Designing a nanobody against a putative Bacillales transcriptional regulator

The target is a putative transcriptional regulator from Bacillales, or possibly one domain of it.

Target sequence: MIVIKLKETMKAQGYNIGTLAEAAGMHRNGISKILRGVNSGIEYETLERLCKALSCKVGDIIEYVEEDSAE

Starting nanobody: QVQLQESGGGLVQAGGSLRLSCTTSGFTSDNYVISWFRQAPGEEREFVGRINLRTYDIRYADSVKGRFTISRDNAKNTFYLQMNSLKTEDTAVYYCAAFDFRRHRQYWGQGTQVTVSS

Here is the predicted structure of the unmutated complex.
């Protein structure tokens, strides 16, 4: 399944929704939706903006976690 | 295994200066953010500043910008928070924290009390 990791990554660096939106050049609503996990997808440009703003990798924002590997 | 220990807290008069230290151990790479947070009684923990060890980028909260400075002694695994022009509203327990990008996990120190008297 896909796990959203943005909340911890942004908070650890002192961002809130508003300051991250400013740093990434995004609307607050776009970040809020990602944090709530209601998106059906994330555009490549959005991932790039977040990675640049947070000085992080895509895997620090979103990760595939294999469920059946726990068996 | 990551451990952080704050020191240097105390009582200081408004307008004064104080330097906090955060001694770290158990880091296996540069995939960390080292942050300072503070918490006054009855309030939520507030971000103060951070240094990203992958990029050496430093960021401060607006409330402390220009007054506080983060620095490090990498040879001793120690990070500093130099606090100048202290105000009574800076009174809080100050925490050092490390965020591990690889494990996606935050580690906290025990905190050190800073009290600014008028």
């Amino acid at each position: 399944m896909i796990v959203i990791k943005l909340k911890e990554t942004m908070k650890a660096q002192g961002y809130n929704i508003g300051t991250l939106a400013e740093a990434a050049g995004m609307h607050r609503n776009g970040i809020s939706k990602i944090l709530r996990g209601v998106n059906s997808g994330i555009e490549y440009e959005t991932l790039e903006r977040l990675c640049k703003a947070l000085s992080c990798k895509v895997g620090d924002i979103i990760e595939y976690v294999e469920e059946d590997s726990a068996e | 295994q990551v451990q952080l220990q704050e020191s240097g807290g105390g009582l200081v008069q408004a307008g004064g200066s104080l330097r906090l230290s955060c001694t770290t151990s158990g880091f296996t790479s540069d995939n960390y953010v080292i942050s300072w947070f503070r918490q006054a009684p009855g309030e939520e923990r507030e971000f103060v500043g951070r240094i990203n060890l992958r990029t050496y980028d430093i960021r401060y909260a607006d409330s402390v910008k220009g007054r506080f400075t983060i620095s490090r002694d990498n040879a001793k695994n120690t990070f500093y928070l130099q606090m100048n022009s202290l105000k009574t509203e800076d009174t809080a327990v100050y925490y050092c924290a490390a965020f591990d990008f690889r494990r996606h996990r935050q580690y906290w120190g025990q905190g050190t009390q800073v009290t600014v008297s008028s």

The site includes target E8, T9, A12, Q13, A53 and D60 in helices, and K5, G14, Y15, S55, C56 and K57 in loops. Numbering is sequential along each chain and follows no antibody scheme.

At the start, binder V33, F47, R50 and R59 gather around target Q13, while binder S35 hydrogen-bonds to the backbone of target A12. Binder F99 and H104 cover the patch around target E8, and binder R54 and F101 meet target D60. All structures and effects on binding here are computed from a model's assessment of the interface, and none is measured.

Trial 1. What happens with N52S in CDR2, plus F101L and H104Q in CDR3?

Result: The variant comes out ahead in the prediction and becomes the best design so far. Binder S52 only grazes target S55. L101 keeps phenylalanine's contact with target D60 and adds C56, while Q104 stays against target K5 and trades a hydrogen bond with E8 for one with T9. Binder R54 loses its salt bridge to target D60, but binder N31 now hydrogen-bonds there. Binder R50 and R102 also gain hydrogen bonds, to target A53 and K5 respectively. Replacing two rings may let the loops settle more closely, though no single mutation can take the credit.

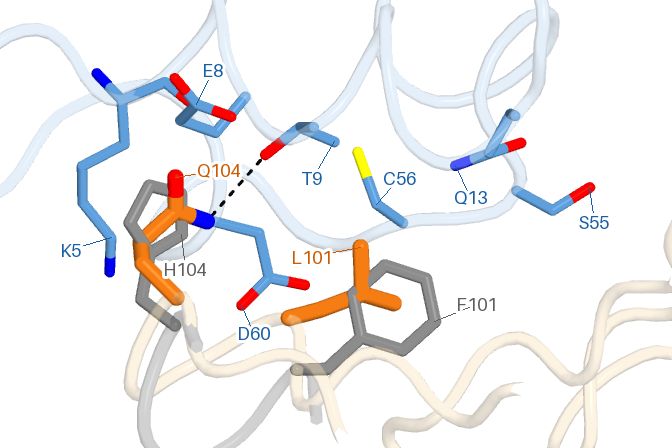
F101L and H104Q near target K5, E8, T9, C56 and D60, with old side chains gray, new ones orange and target residues blue. These views use one predicted model apiece and draw its polar contacts as dashes; a bond that most other predictions lack is treated as absent in the text.

Trial 2. How do R50Y and R59V in CDR2 fare alongside Q104R?

Result: The predicted loss is large, and the model cannot place the variant reliably. Binder R50 had hydrogen-bonded to target Q13 and the A53 backbone, and binder R59 to the backbone of target Q13 and G14. Arginine is a long hydrogen-bond donor well suited to backbone carbonyls, a role tyrosine and valine probably cannot fill. Q104R may also disturb the bond to target T9.

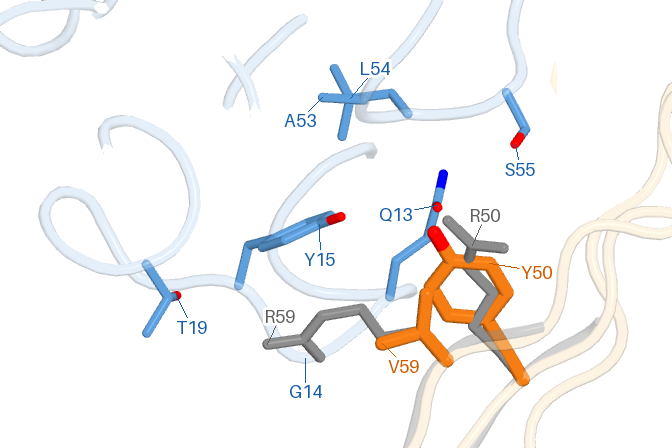
R50Y and R59V laid onto the earlier design's pose, near target Q13, G14, Y15 and A53.

Trial 3. What do two asparagines, R59N and L101N, do?

Result: They are predicted to weaken binding. Binder N59 gives up arginine's hold on target Q13, G14 and Y15, plausibly because it is too short. N101 still touches target C56 and D60, but with a polar side chain. A new contact between binder F37 and target A12 does not make up the difference.

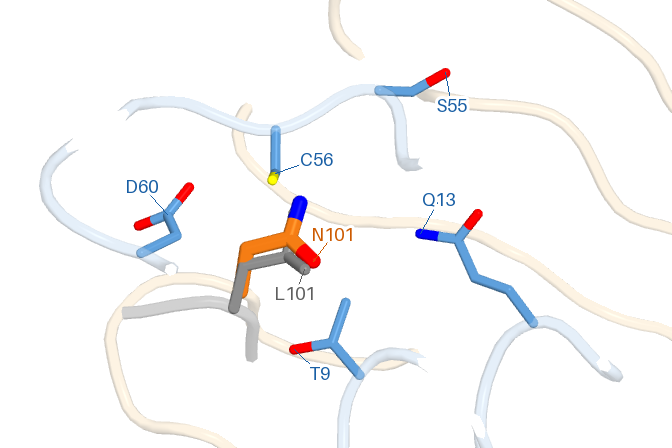
L101N near target T9, C56 and D60.

Trial 4. What if R50Y is paired with F99N in CDR3?

Result: The pair falls far behind in the prediction, with no dependable binding arrangement. Besides replacing R50, it removes the binder ring that lies across target E8, T9 and A12. A small amide is unlikely to cover that helical surface as well, although the two effects cannot be separated.

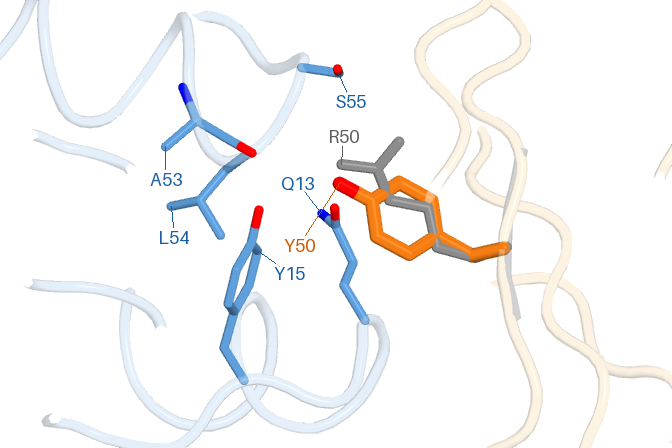
R50Y laid onto the earlier design's pose, near target Q13, Y15 and A53.

Trial 5. Does L101I alone make a difference?

Result: It brings a predicted loss. Isoleucine still meets target C56 and D60, but hydrogen bonds disappear between binder D57 and target S55, and between the binder R102 backbone and target K5. Binder T55 gains a bond to target S55, and binder R54 no longer has its charge close to target K57, yet neither compensates. Branching next to the backbone may shift the loop, so shape seems to matter here as well as hydrophobicity.

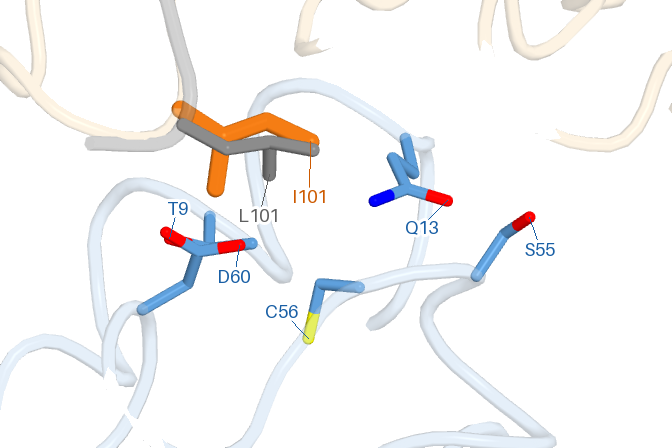
L101I near target T9, C56 and D60.

Trial 6. What follows from R54Q and R59W in CDR2, together with Q104K?

Result: Binding is predicted to weaken greatly, and the variant's placement is uncertain. R54Q removes a positive charge beside target K57, but also the arginine that bonded to the target C56 backbone. Tryptophan may be unable to copy binder R59's bonds, and lysine could put a like charge near target K5.

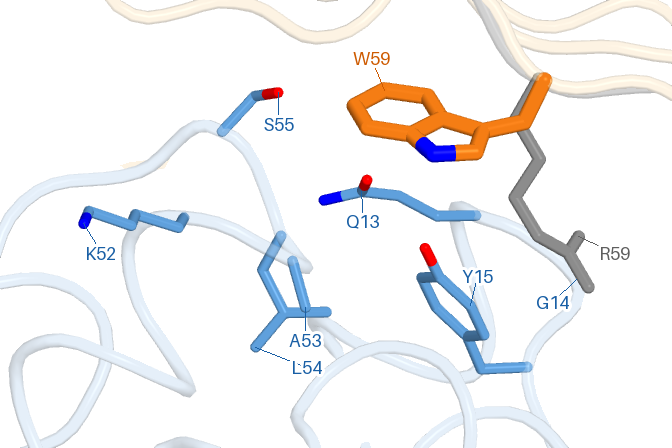
R59W laid onto the earlier design's pose, near target Q13, G14 and Y15.

Trial 7. How does R54Q fare with F99Y?

Result: This is a large predicted loss. Binder Q54 stays against target K57 without the bond to C56, and binder Y99 still covers target E8, T9 and A12. Elsewhere, binder N31 and Q104 lose their hydrogen bonds to target D60 and T9, which suggests that the disturbance spreads beyond the mutated positions.

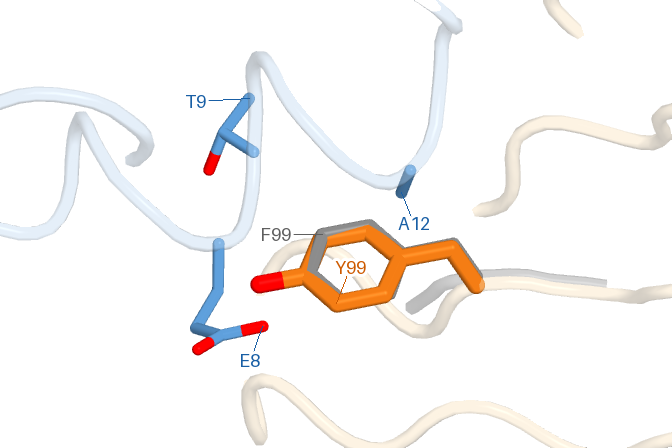
F99Y beside target E8, T9 and A12.

Trial 8. What about V33A in CDR1 with T55I in CDR2?

Result: The variant comes out far behind in the prediction, and its contacts cannot be read with confidence. Binder V33 had rested against target Q13, so alanine may leave a gap. Binder T55 had only brushed target S55, but a larger, nonpolar side chain could suit that polar neighbor poorly.

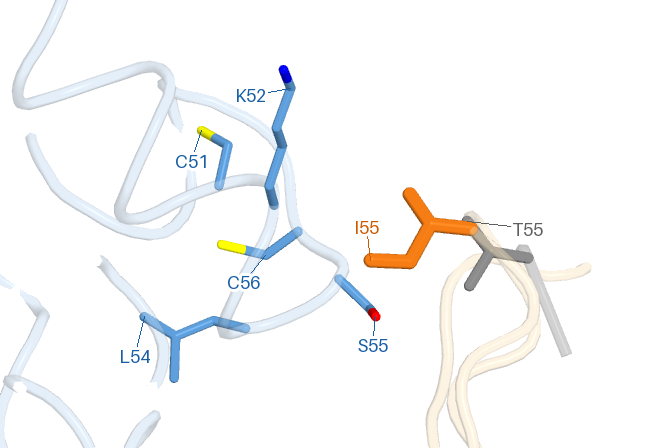
T55I laid onto the earlier design's pose, near target L54, S55 and C56.

Trial 9. What happens when CDR3 takes L101V, R102H and Q104W?

Result: A large predicted loss follows, with no trustworthy model of the complex. Valine shortens the side chain facing target C56 and D60, and it branches near the backbone as isoleucine does. Tryptophan replaces the amide bonded to target T9 with a bulky ring. Either could be responsible, and the part played by R102H is unknown.

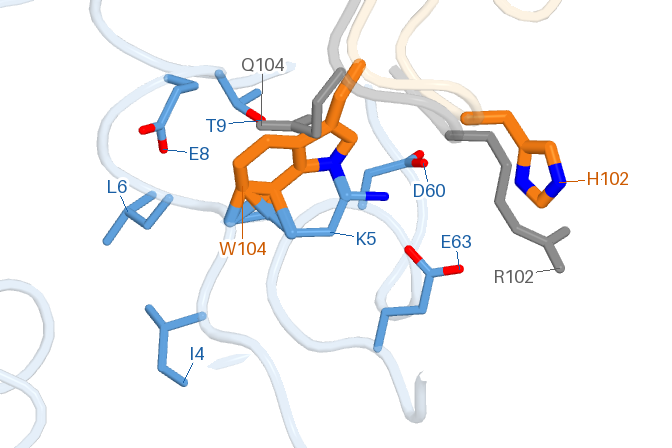
Q104W and R102H near target K5, E8, T9 and D60.

Trial 10. How do V33I in CDR1 and Y56G in CDR2 affect the design?

Result: They are predicted to strengthen binding, and both join the best design so far. Binder I33 keeps the contact with target Q13, where its extra carbon may fill space better. Neither tyrosine nor glycine at binder position 56 touches the target steadily, so any effect there is probably indirect. The charge of binder R102 also no longer lies close to target K5. Which mutation matters more is unresolved.

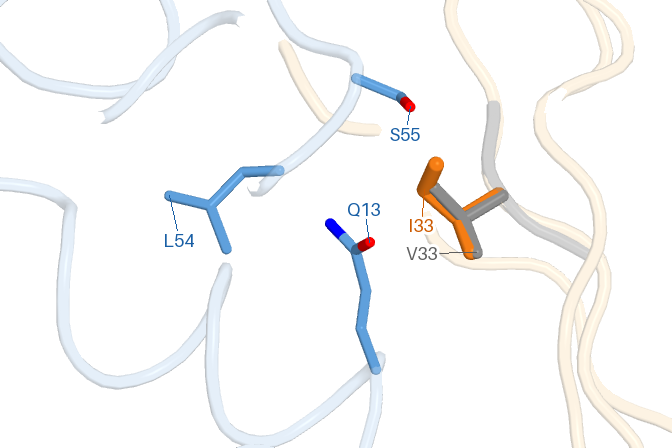
V33I near target Q13, L54 and S55.

Trial 11. What comes of exchanging three arginines through R50L, R54Q and R102D?

Result: The design drops far behind in the prediction. Binder L50 still touches target Q13 but loses the hydrogen bonds to it and to target A53. Binder Q54 remains against target K57. Binder D102 loses the backbone bond to target K5 and sits near target D60, where the two negative charges likely repel. Binder L101 also slips off target C56.

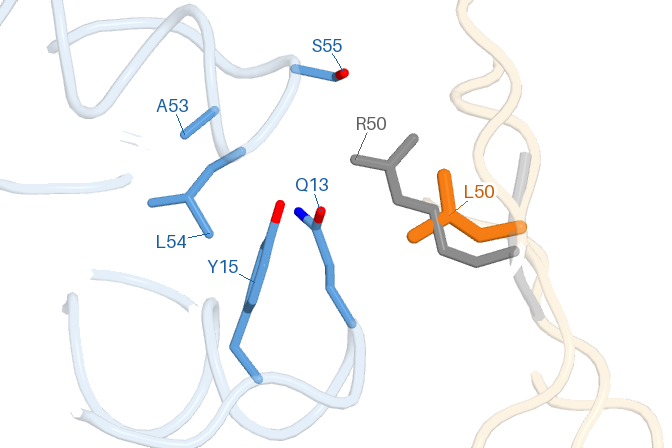
R50L near target Q13, Y15 and A53.

Trial 12. What does F99Y do by itself?

Result: It is predicted to weaken binding. The ring keeps target T9 and A12 but leaves E8, while binder S35 and Q104 lose their hydrogen bonds to target A12 and T9. Since the Q104 bond also vanishes in trial 7, the added hydroxyl appears to unsettle the surrounding fit.

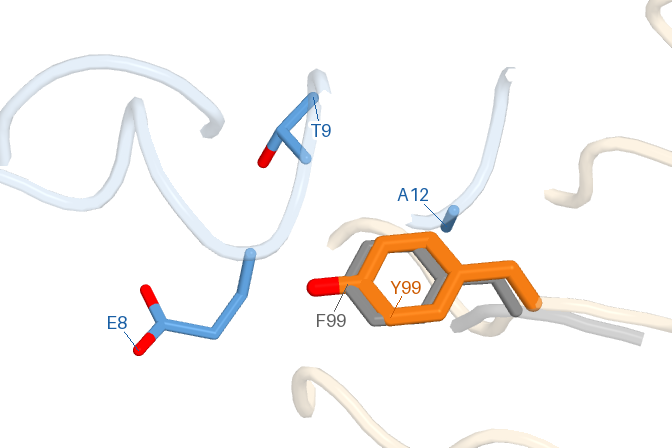
F99Y with target E8, T9 and A12.

Trial 13. What does R102S in CDR3 do by itself?

Result: It gives a predicted gain and is carried into the best design so far. The hydrogen bond to target K5 survives, as it comes from the binder's backbone, and binder N31 gains a contact with target K57. A small neutral residue may sit more easily near both target K5 and D60. Charge relief is a doubtful explanation, because the close approach to target K5 is already gone after trial 10.

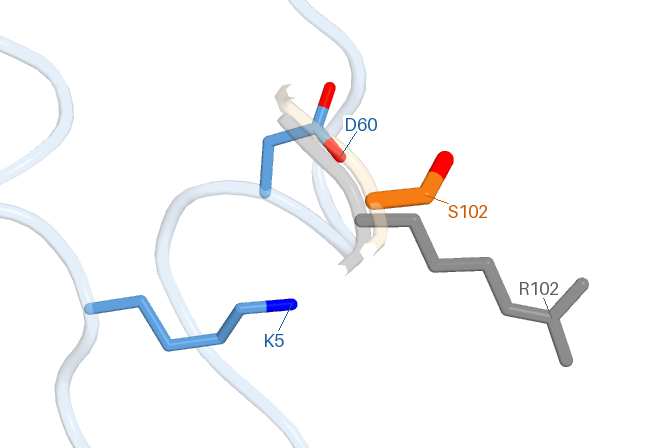
R102S near target K5 and D60.

Trial 14. How does R59M combine with Q104W?

Result: The predicted loss is large, and the model finds no convincing placement. Both mutations put largely nonpolar side chains where the binder had hydrogen-bonded, to the target Q13 backbone and to target T9. Losing those bonds is a plausible cause.

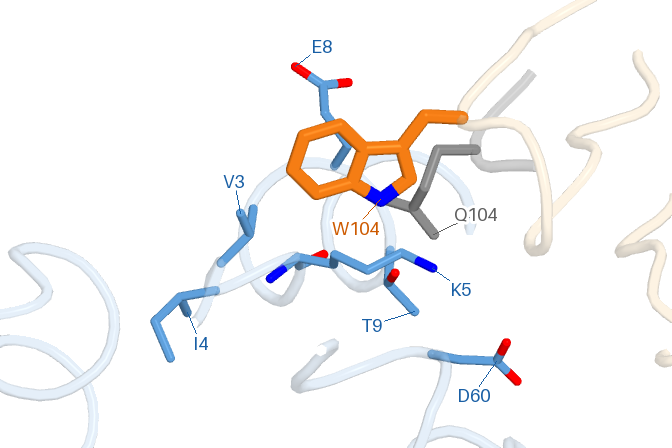
Q104W near target K5, E8 and T9.

Trial 15. What is the effect of I34V in CDR1 and Q106S in CDR3?

Result: The prediction is essentially level, and neither is kept. Binder position 34 has no lasting target contact in either form, and position 106 gives up only a faint touch on target A12, so little at the interface seems to be at stake.

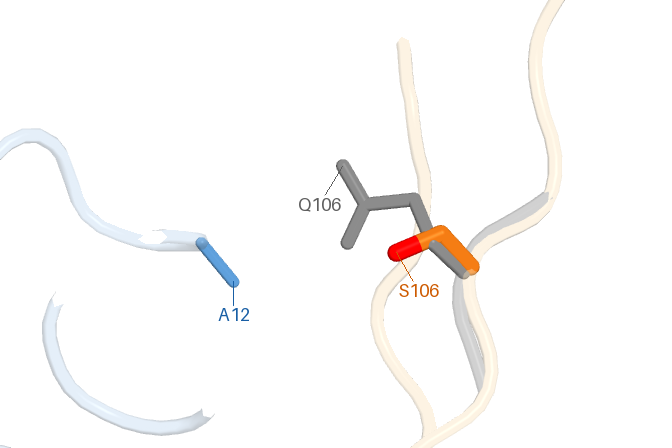
Q106S near target A12.

Trial 16. What happens with N31S in CDR1, R59M and the reversal S102R?

Result: The variant comes out far behind in the prediction. Binder S31 loses asparagine's contact with target K57 and its hydrogen bond to target D60. Binder M59 lies against target Q13 and Y15 without bonding to the backbone. Binder R102 keeps the bond to target K5 but undoes the mutation favored in trial 13. New hydrogen bonds from binder S52 and T55 to target S55 do not offset these changes.

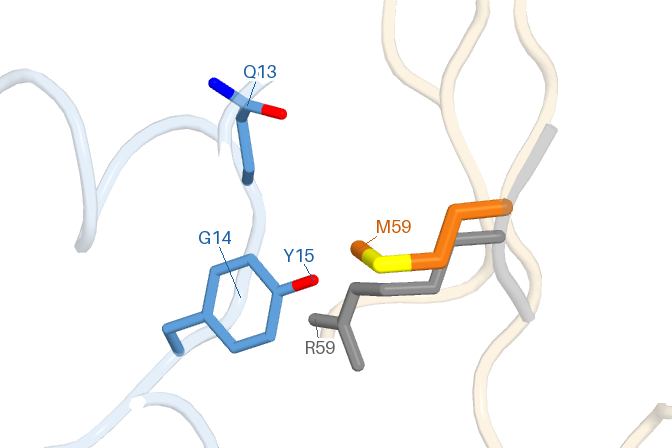
R59M near target Q13, G14 and Y15.

The overall best is the design from trial 13, carrying V33I, N52S, Y56G, F101L, R102S and H104Q. It comes out far ahead of the start in the prediction, with a confidently modelled interface.

Final sequence: QVQLQESGGGLVQAGGSLRLSCTTSGFTSDNYIISWFRQAPGEEREFVGRISLRTGDIRYADSVKGRFTISRDNAKNTFYLQMNSLKTEDTAVYYCAAFDLSRQRQYWGQGTQVTVSS

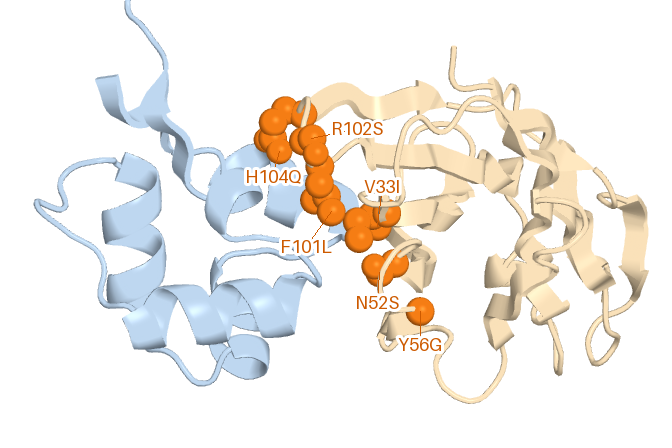
The whole final complex, with the target pale blue, the binder pale orange and side chains that differ from the start as orange spheres.

The predictions favor a binder that surrounds target Q13, with hydrophobic I33 and F47 for packing and arginines at 50 and 59 reaching the target backbone. Along target K5 to A12, they favor binder phenylalanine at 99, supported by hydrogen bonds from S35 and Q104. Near target D60, they favor asparagine at 31, leucine at 101 and a small neutral serine at 102.

Single mutations argue against tyrosine at binder position 99, isoleucine at 101 and arginine at 102. Combined mutations argue, less specifically, against replacing binder R50, R54 or R59, shrinking 31 or 33, placing an acid at 102, or putting a bulky or positively charged side chain at 104.